# Fitting a minibinder to the MqsR toxin

The starting design was a 68-residue minibinder that leaned on its target with helix 1, helix 3 and a glutamine-rich N-terminal loop. That target was a bacterial MqsR family toxin from a type II toxin-antitoxin system. All the complexes here were modeled, and the binding outcomes are predictions drawn from them rather than measurements.

Target: MVSRESILMTDTPYYSLEKIKRLLRNSDTRIITRRDRQEAAALGYADDDEMVDRVSQVTLDEFKKKMPSEDMPGYWQDVYNSIEPDGTKIYIKLQIREESGVIISFKRK

Starting design: QQQQQQLSKVTKEQLRLKLARARFYGVPPEVVDAAARAVEAAGEDDNERLKELFRILSALIKAARQQQ

The two are predicted to dock like this:
Amino acid sequence: MVSRESILMTDTPYYSLEKIKRLLRNSDTRIITRRDRQEAAALGYADDDEMVDRVSQVTLDEFKKKMPSEDMPGYWQDVYNSIEPDGTKIYIKLQIREESGVIISFKRK
Amino acid sequence: QQQQQQLSKVTKEQLRLKLARARFYGVPPEVVDAAARAVEAAGEDDNERLKELFRILSALIKAARQQQ
Repeated sequence: MVSRESILMTDTPYYSLEKIKRLLRNSDTRIITRRDRQEAAALGYADDDEMVDRVSQVTLDEFKKKMPSEDMPGYWQDVYNSIEPDGTKIYIKLQIREESGVIISFKRK
Repeated sequence: QQQQQQLSKVTKEQLRLKLARARFYGVPPEVVDAAARAVEAAGEDDNERLKELFRILSALIKAARQQQ
């Protein structure tokens, strides 16, 4: 039977957004892929610091959905839909992996 | 610190995104307007000039955010 806590979790991120932001601020606990860097550069983000600063502005109101990670049982992926100052829609997917904050996606929607 | 991203080509679209961001983060309007004029004046194939403008705008945005 689905509990009240289970129902509430379907409406909220799997990972704490504030914890993700904290982990991403320290390069020792940050994971960003080359593909994500290239996709972010197309959006005008020059380096990891700019990407991290942008993620720091993501709000819980922008949360879209959570989804299980297919290649890492027990891990999830939190999807945020956000908007750039010029109106461009962007897709940001975040995870905590062990003790690191992970940007899974950072791209134009 | 993470390795800097390497951009083989910078487009005016990317620069316009950075200009909008510079305004949003509070870079002084006269500085943003000067950068906008430089972007419009540059040739679309002038990759070294466009890359220079990209770096300048990144630095301006970073400085503006540090004042917050």

Along binder helix 1, Q14, L17, K18 and R21 followed the target's A41 to G44, while K18 and R21 formed salt bridges with target E50 and E84. Further along, binder F24 and Y25 met target P85 and Q57. Helix 3 set F54 against target G44 and A46, S58 against E50, and R65 against D53.

## The middle of helix 1 and the N-terminus

The A20G variant was predicted to bind less tightly than its parent, the best design so far. Binder A20 had only grazed target P85 and D86, and with glycine there was no reliable pose to inspect. Glycine makes helices more flexible, so the cost may have come from a less stable helix 1.

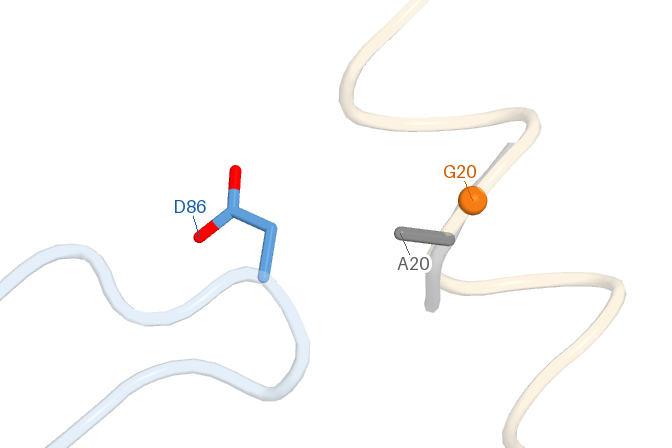
Binder edit A20G near target D86, with the old side chain in gray, the new one in orange and target residues in blue. Each close-up shows one of several predicted models, with close polar atoms joined by dashes; only those that persist from model to model count as bonds in the text.

Variant Q1R behaved in the model as a binder roughly equivalent to the parent. Neither glutamine nor arginine held a lasting contact from this end of the chain, and the edit was not kept.

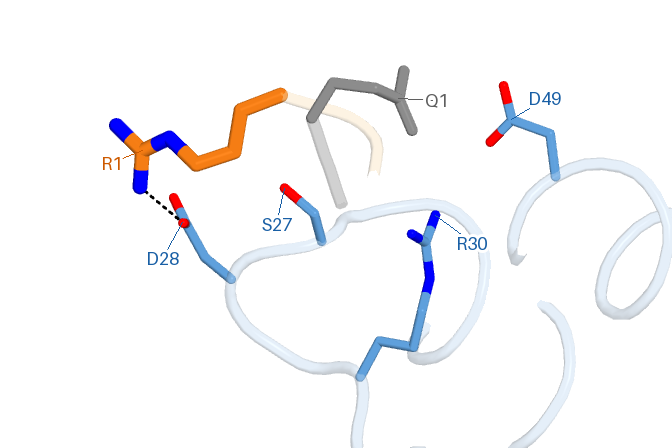
Binder edit Q1R with target S27, D28, R30 and D49.

## Helix 3 and the target's acidic helix

Applied together, S58A/R65W were predicted to be detrimental to binding. Binder S58 had hydrogen-bonded to target E50, while R65 had held target D53 through a salt bridge and a hydrogen bond to its backbone. The variant had no dependable pose, and this design alone could not divide the blame.

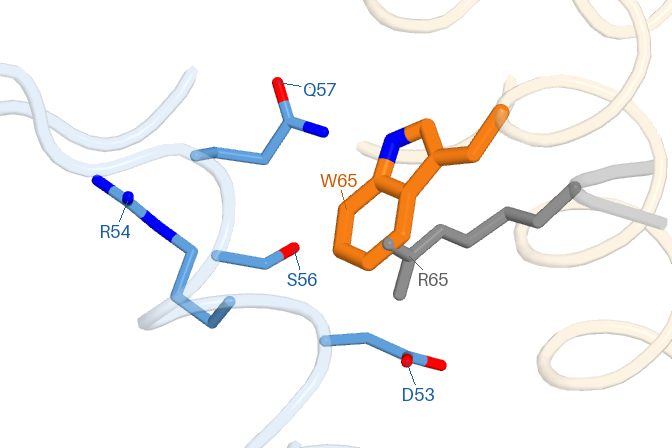
The R65W edit of S58A/R65W, with target D53, R54, S56 and Q57.

The S58A variant was predicted to show weaker binding than the parent too. Alanine lacks the hydroxyl that reached target E50, and again the pose was uncertain. Losing that polar partner plausibly mattered in this parent.

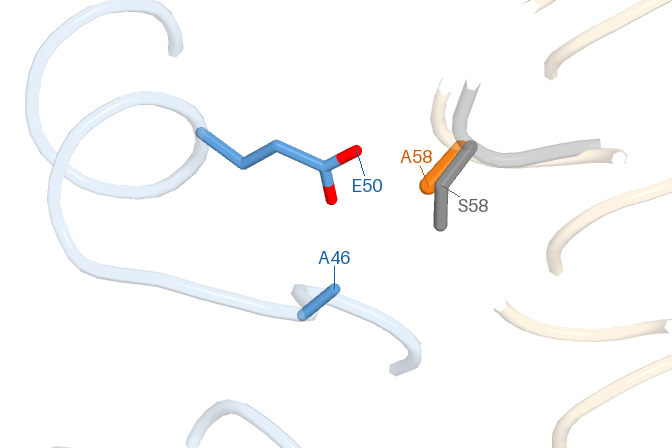
Binder edit S58A with target A46 and E50.

## Helix 1 between target A41 and D86

The prediction for Q14D placed it below the parent. Binder Q14 had donated a hydrogen bond to the backbone of target A41. Aspartate is shorter and normally cannot donate one, which may explain why no convincing pose emerged.

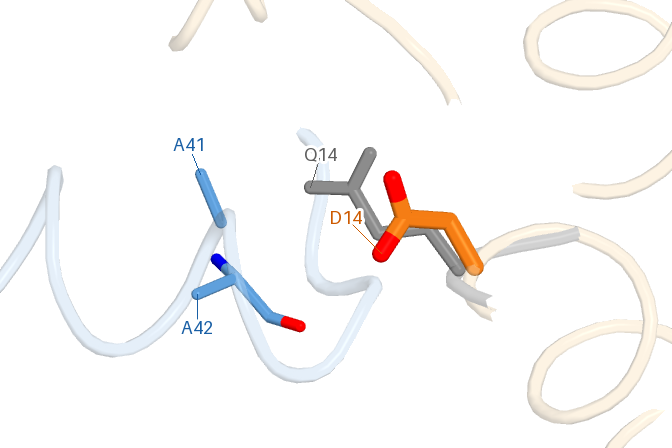
Binder edit Q14D with target A41 and A42.

Relative to the parent, L17H greatly strengthened the predicted association. Leucine had packed against target L43, and histidine kept that contact while adding a hydrogen bond to target D86. A ring with polar nitrogens seems well suited to a spot between a greasy side chain and a carboxylate. Binder A20 also settled against D86, although R65 lost its hydrogen bond to the backbone of target D53. This design became the parent.

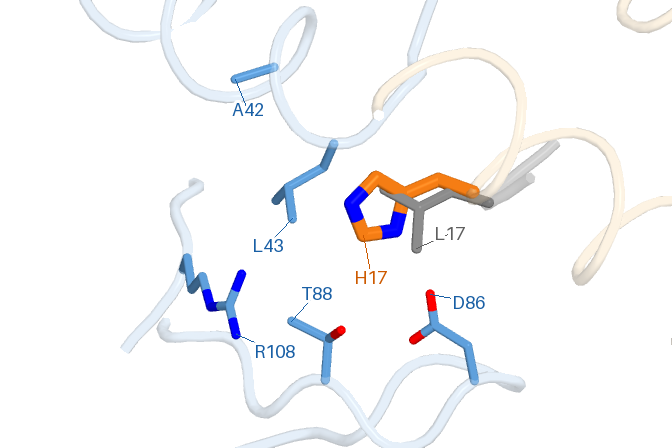
Binder edit L17H with target A42, L43, D86, T88 and R108.

The A20V variant was expected to bind far less tightly than this new parent. Alanine now rested on target D86, and valine left the complex without a trustworthy pose. Its branched side chain may have crowded D86, and, like glycine, it is less comfortable in a helix than alanine.

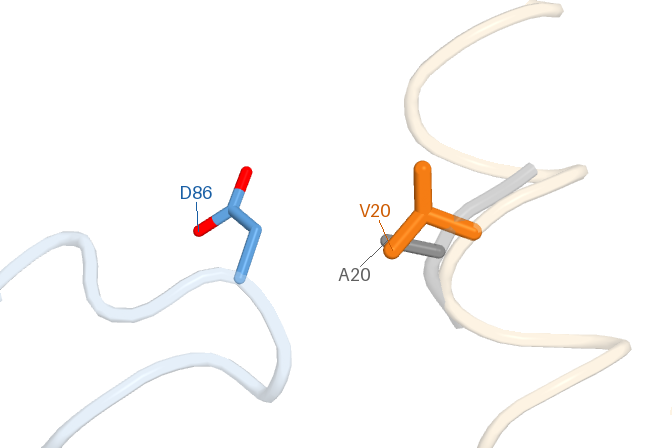
Binder edit A20V with target D86.

Variant R21H was modeled as a severely compromised binder. Arginine had hydrogen-bonded to the backbone of target L43 and G44, packed against Y45 and P85, and paired with E84. The variant's pose was unresolved, but a shorter, mostly neutral histidine probably could not span all those partners.

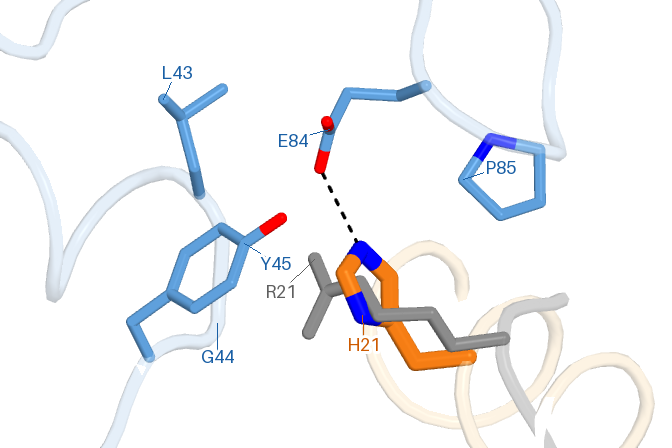
Binder edit R21H with target L43, G44, Y45, E84 and P85.

## The N-terminal loop and helix 2

Applied to this binder, Q2N/A35V was predicted to be beneficial. Binder Q2 had no lasting contact in the parent, whereas N2 hydrogen-bonded to target D47 and D49 and to the backbone of D48 and D49. Binder Q1 and Q3 gained backbone hydrogen bonds to target S27 and D48, respectively, while R21 slipped off target P85.

Position 35, in binder helix 2, stayed clear of the target with either residue. The contacts point to asparagine's short amide anchoring the loop, but neither edit was tested alone. Both were carried forward.

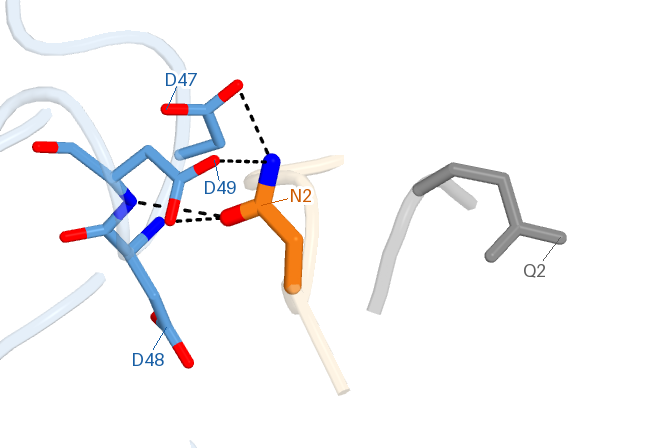
The Q2N edit of Q2N/A35V with target D47, D48 and D49, the old binder laid onto the new pose.

## Around target E50 and D53

The R65W variant was predicted to bind more weakly than the parent. Tryptophan still packed against target D53 and Q57, but lacked the hydrogen bond to the D53 backbone that arginine made in this parent. Binder Q5 also lost one to the backbone of target D47. Bulk was apparently a poor substitute for a flexible, positive hydrogen-bond donor.

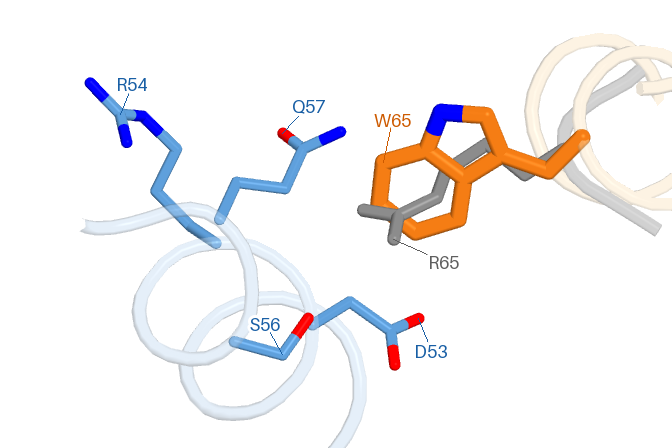
Binder edit R65W with target D53, R54, S56 and Q57.

The prediction for L7F/K18V put it far below the parent. Binder F7 packed against target A41 and A46, where leucine had only brushed A41. V18 still touched target G44, but lost lysine's hydrogen bond to that backbone and its salt bridge with target E50. The N-terminal loop shed hydrogen bonds as well. Losing lysine is the likelier cause, though the pair leaves phenylalanine's role open.

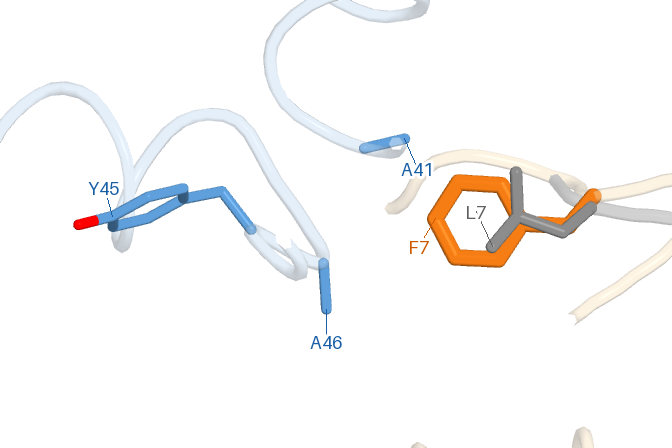
The L7F edit of L7F/K18V, with target A41, Y45 and A46.

Relative to the parent, R65D sharply weakened the predicted association. Arginine had lain against target D53 and Q57, and aspartate yielded no credible pose. A negative charge beside D53 would be expected to repel it, which fits a heavier penalty than neutral tryptophan paid.

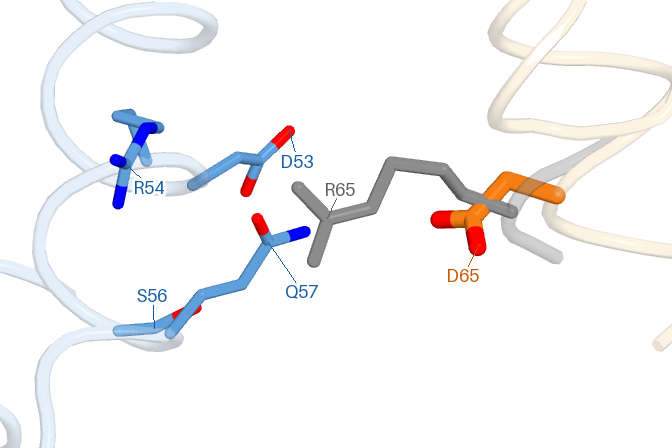
Binder edit R65D with target D53, R54, S56 and Q57.

## Beside target P85 and D86

The H17I variant was computed to bind much less tightly than the parent. Histidine had joined target L43 and D86, and with isoleucine the model could not place the binder reliably. Isoleucine, like the original leucine, has no hydrogen bond to offer D86, reinforcing the idea that this site favors more than hydrophobic packing.

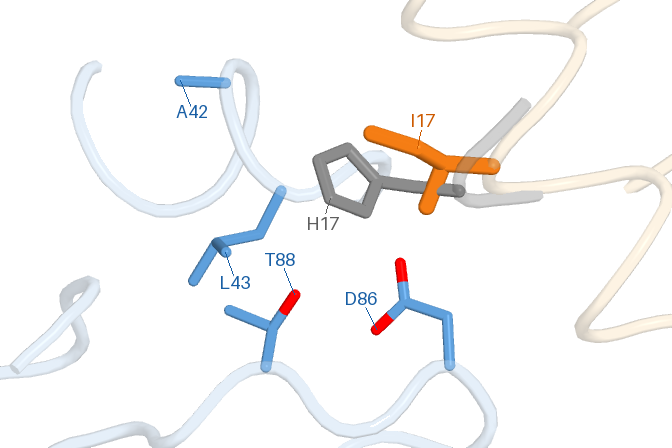
Binder edit H17I with target A42, L43, D86 and T88.

Variant F24H emerged as an improved binder in the prediction and became the parent. Both rings packed against target P85, while binder Q1 and Q5 lost hydrogen bonds to target S27 and D47. The contacts do not explain the gain.

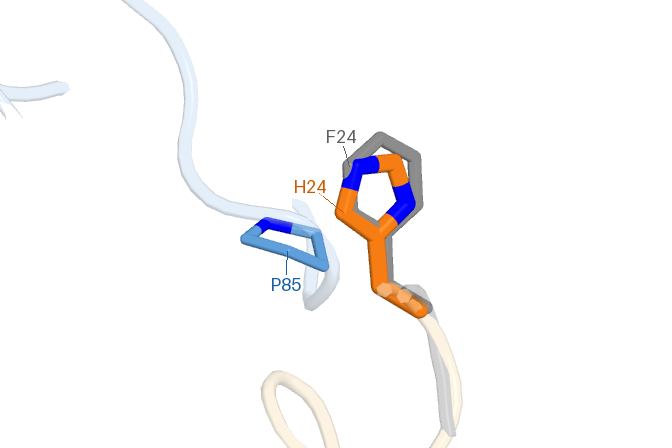
Binder edit F24H with target P85.

## The first half of helix 1

Applied together, K12P/K18Q were predicted to be highly detrimental. Binder position 12 made no lasting contact before or after. Q18 only skimmed target L43 and G44, giving up lysine's hydrogen bond to G44 and salt bridge with target E50. The binder shifted, with Q14 leaving target A41 and A42 and L7 moving onto them.

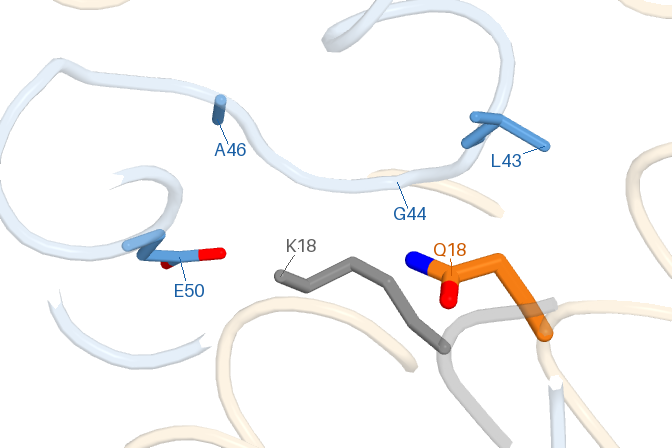
The K18Q edit of K12P/K18Q, with target L43, G44, A46 and E50.

K18Q alone was predicted to bind more weakly than the parent, though by less than the pair. The same lysine contacts disappeared and the binder shifted again, with Q14 trading its backbone partner from target A41 to A42. Lysine's charge and reach therefore seemed to hold helix 1 in place. The pair's extra penalty probably came from proline disturbing that helix.

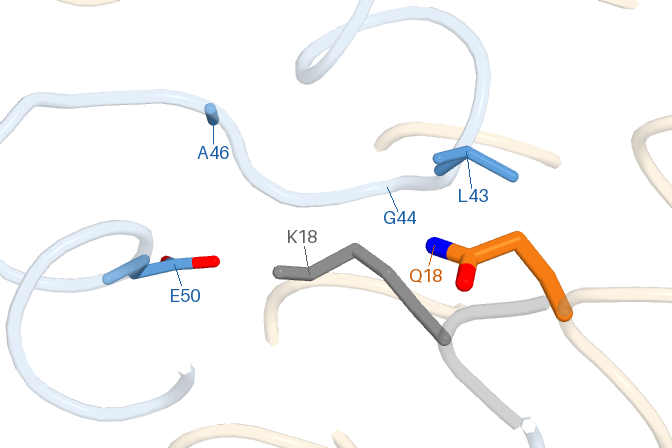
Binder edit K18Q with target L43, G44, A46 and E50.

## Along helix 3

The prediction for I61L/Q66A placed it above the parent, and both edits were kept. Neither original residue had a lasting target contact. L61 just reached target E50, and A66 stayed clear. Elsewhere, binder H17 gained packing against target T88 and R21 gained a salt bridge with E50, while S58 lost its hydrogen bond to E50, so that bond was evidently dispensable here. Leucine and alanine both favor helices and may have helped the binder settle, but neither can be credited alone.

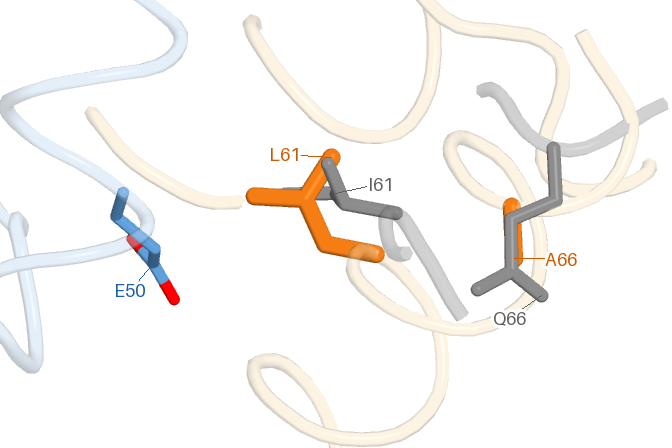
Binder edits I61L/Q66A with target E50.

## What this target wants

The best design overall carried Q2N/L17H/F24H/A35V/I61L/Q66A. It had a confidently modeled interface and was predicted to bind far better than the start.

Final design: QNQQQQLSKVTKEQLRHKLARARHYGVPPEVVDAVARAVEAAGEDDNERLKELFRILSALLKAARAQQ

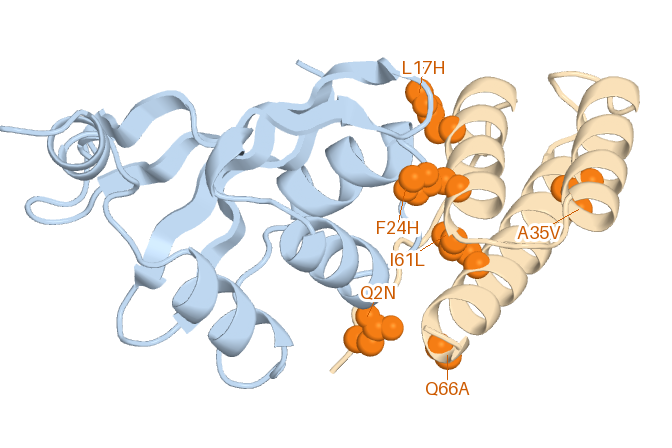
The whole final complex, with the target in pale blue, the binder in pale orange and side chains that differ from the start as orange spheres.

The predictions favor a binder whose helix 1 meets the target's acidic residues and exposed backbone with hydrogen-bond donors. That means glutamine at 14 for target A41, histidine at 17 between target L43 and D86, lysine at 18 for target G44 and E50, and arginine at 21 for target E50 and E84. Alanine fits best of the residues tried at 20, and histidine is preferred to phenylalanine at 24, against target P85.

Around that core, they favor arginine at 65 beside target D53 and a hydroxyl kept at 58. Asparagine at 2 suits the target's D47 to D49, although its benefit was seen only alongside A35V. Binder Q5, Y25 and F54 also contacted the target but were never varied.

The changes to avoid are aspartate at 14 or 65, a purely hydrophobic residue at 17, loss of the long, positive side chains at 18, 21 or 65, and glycine, valine or proline at the helix 1 positions where they were tried.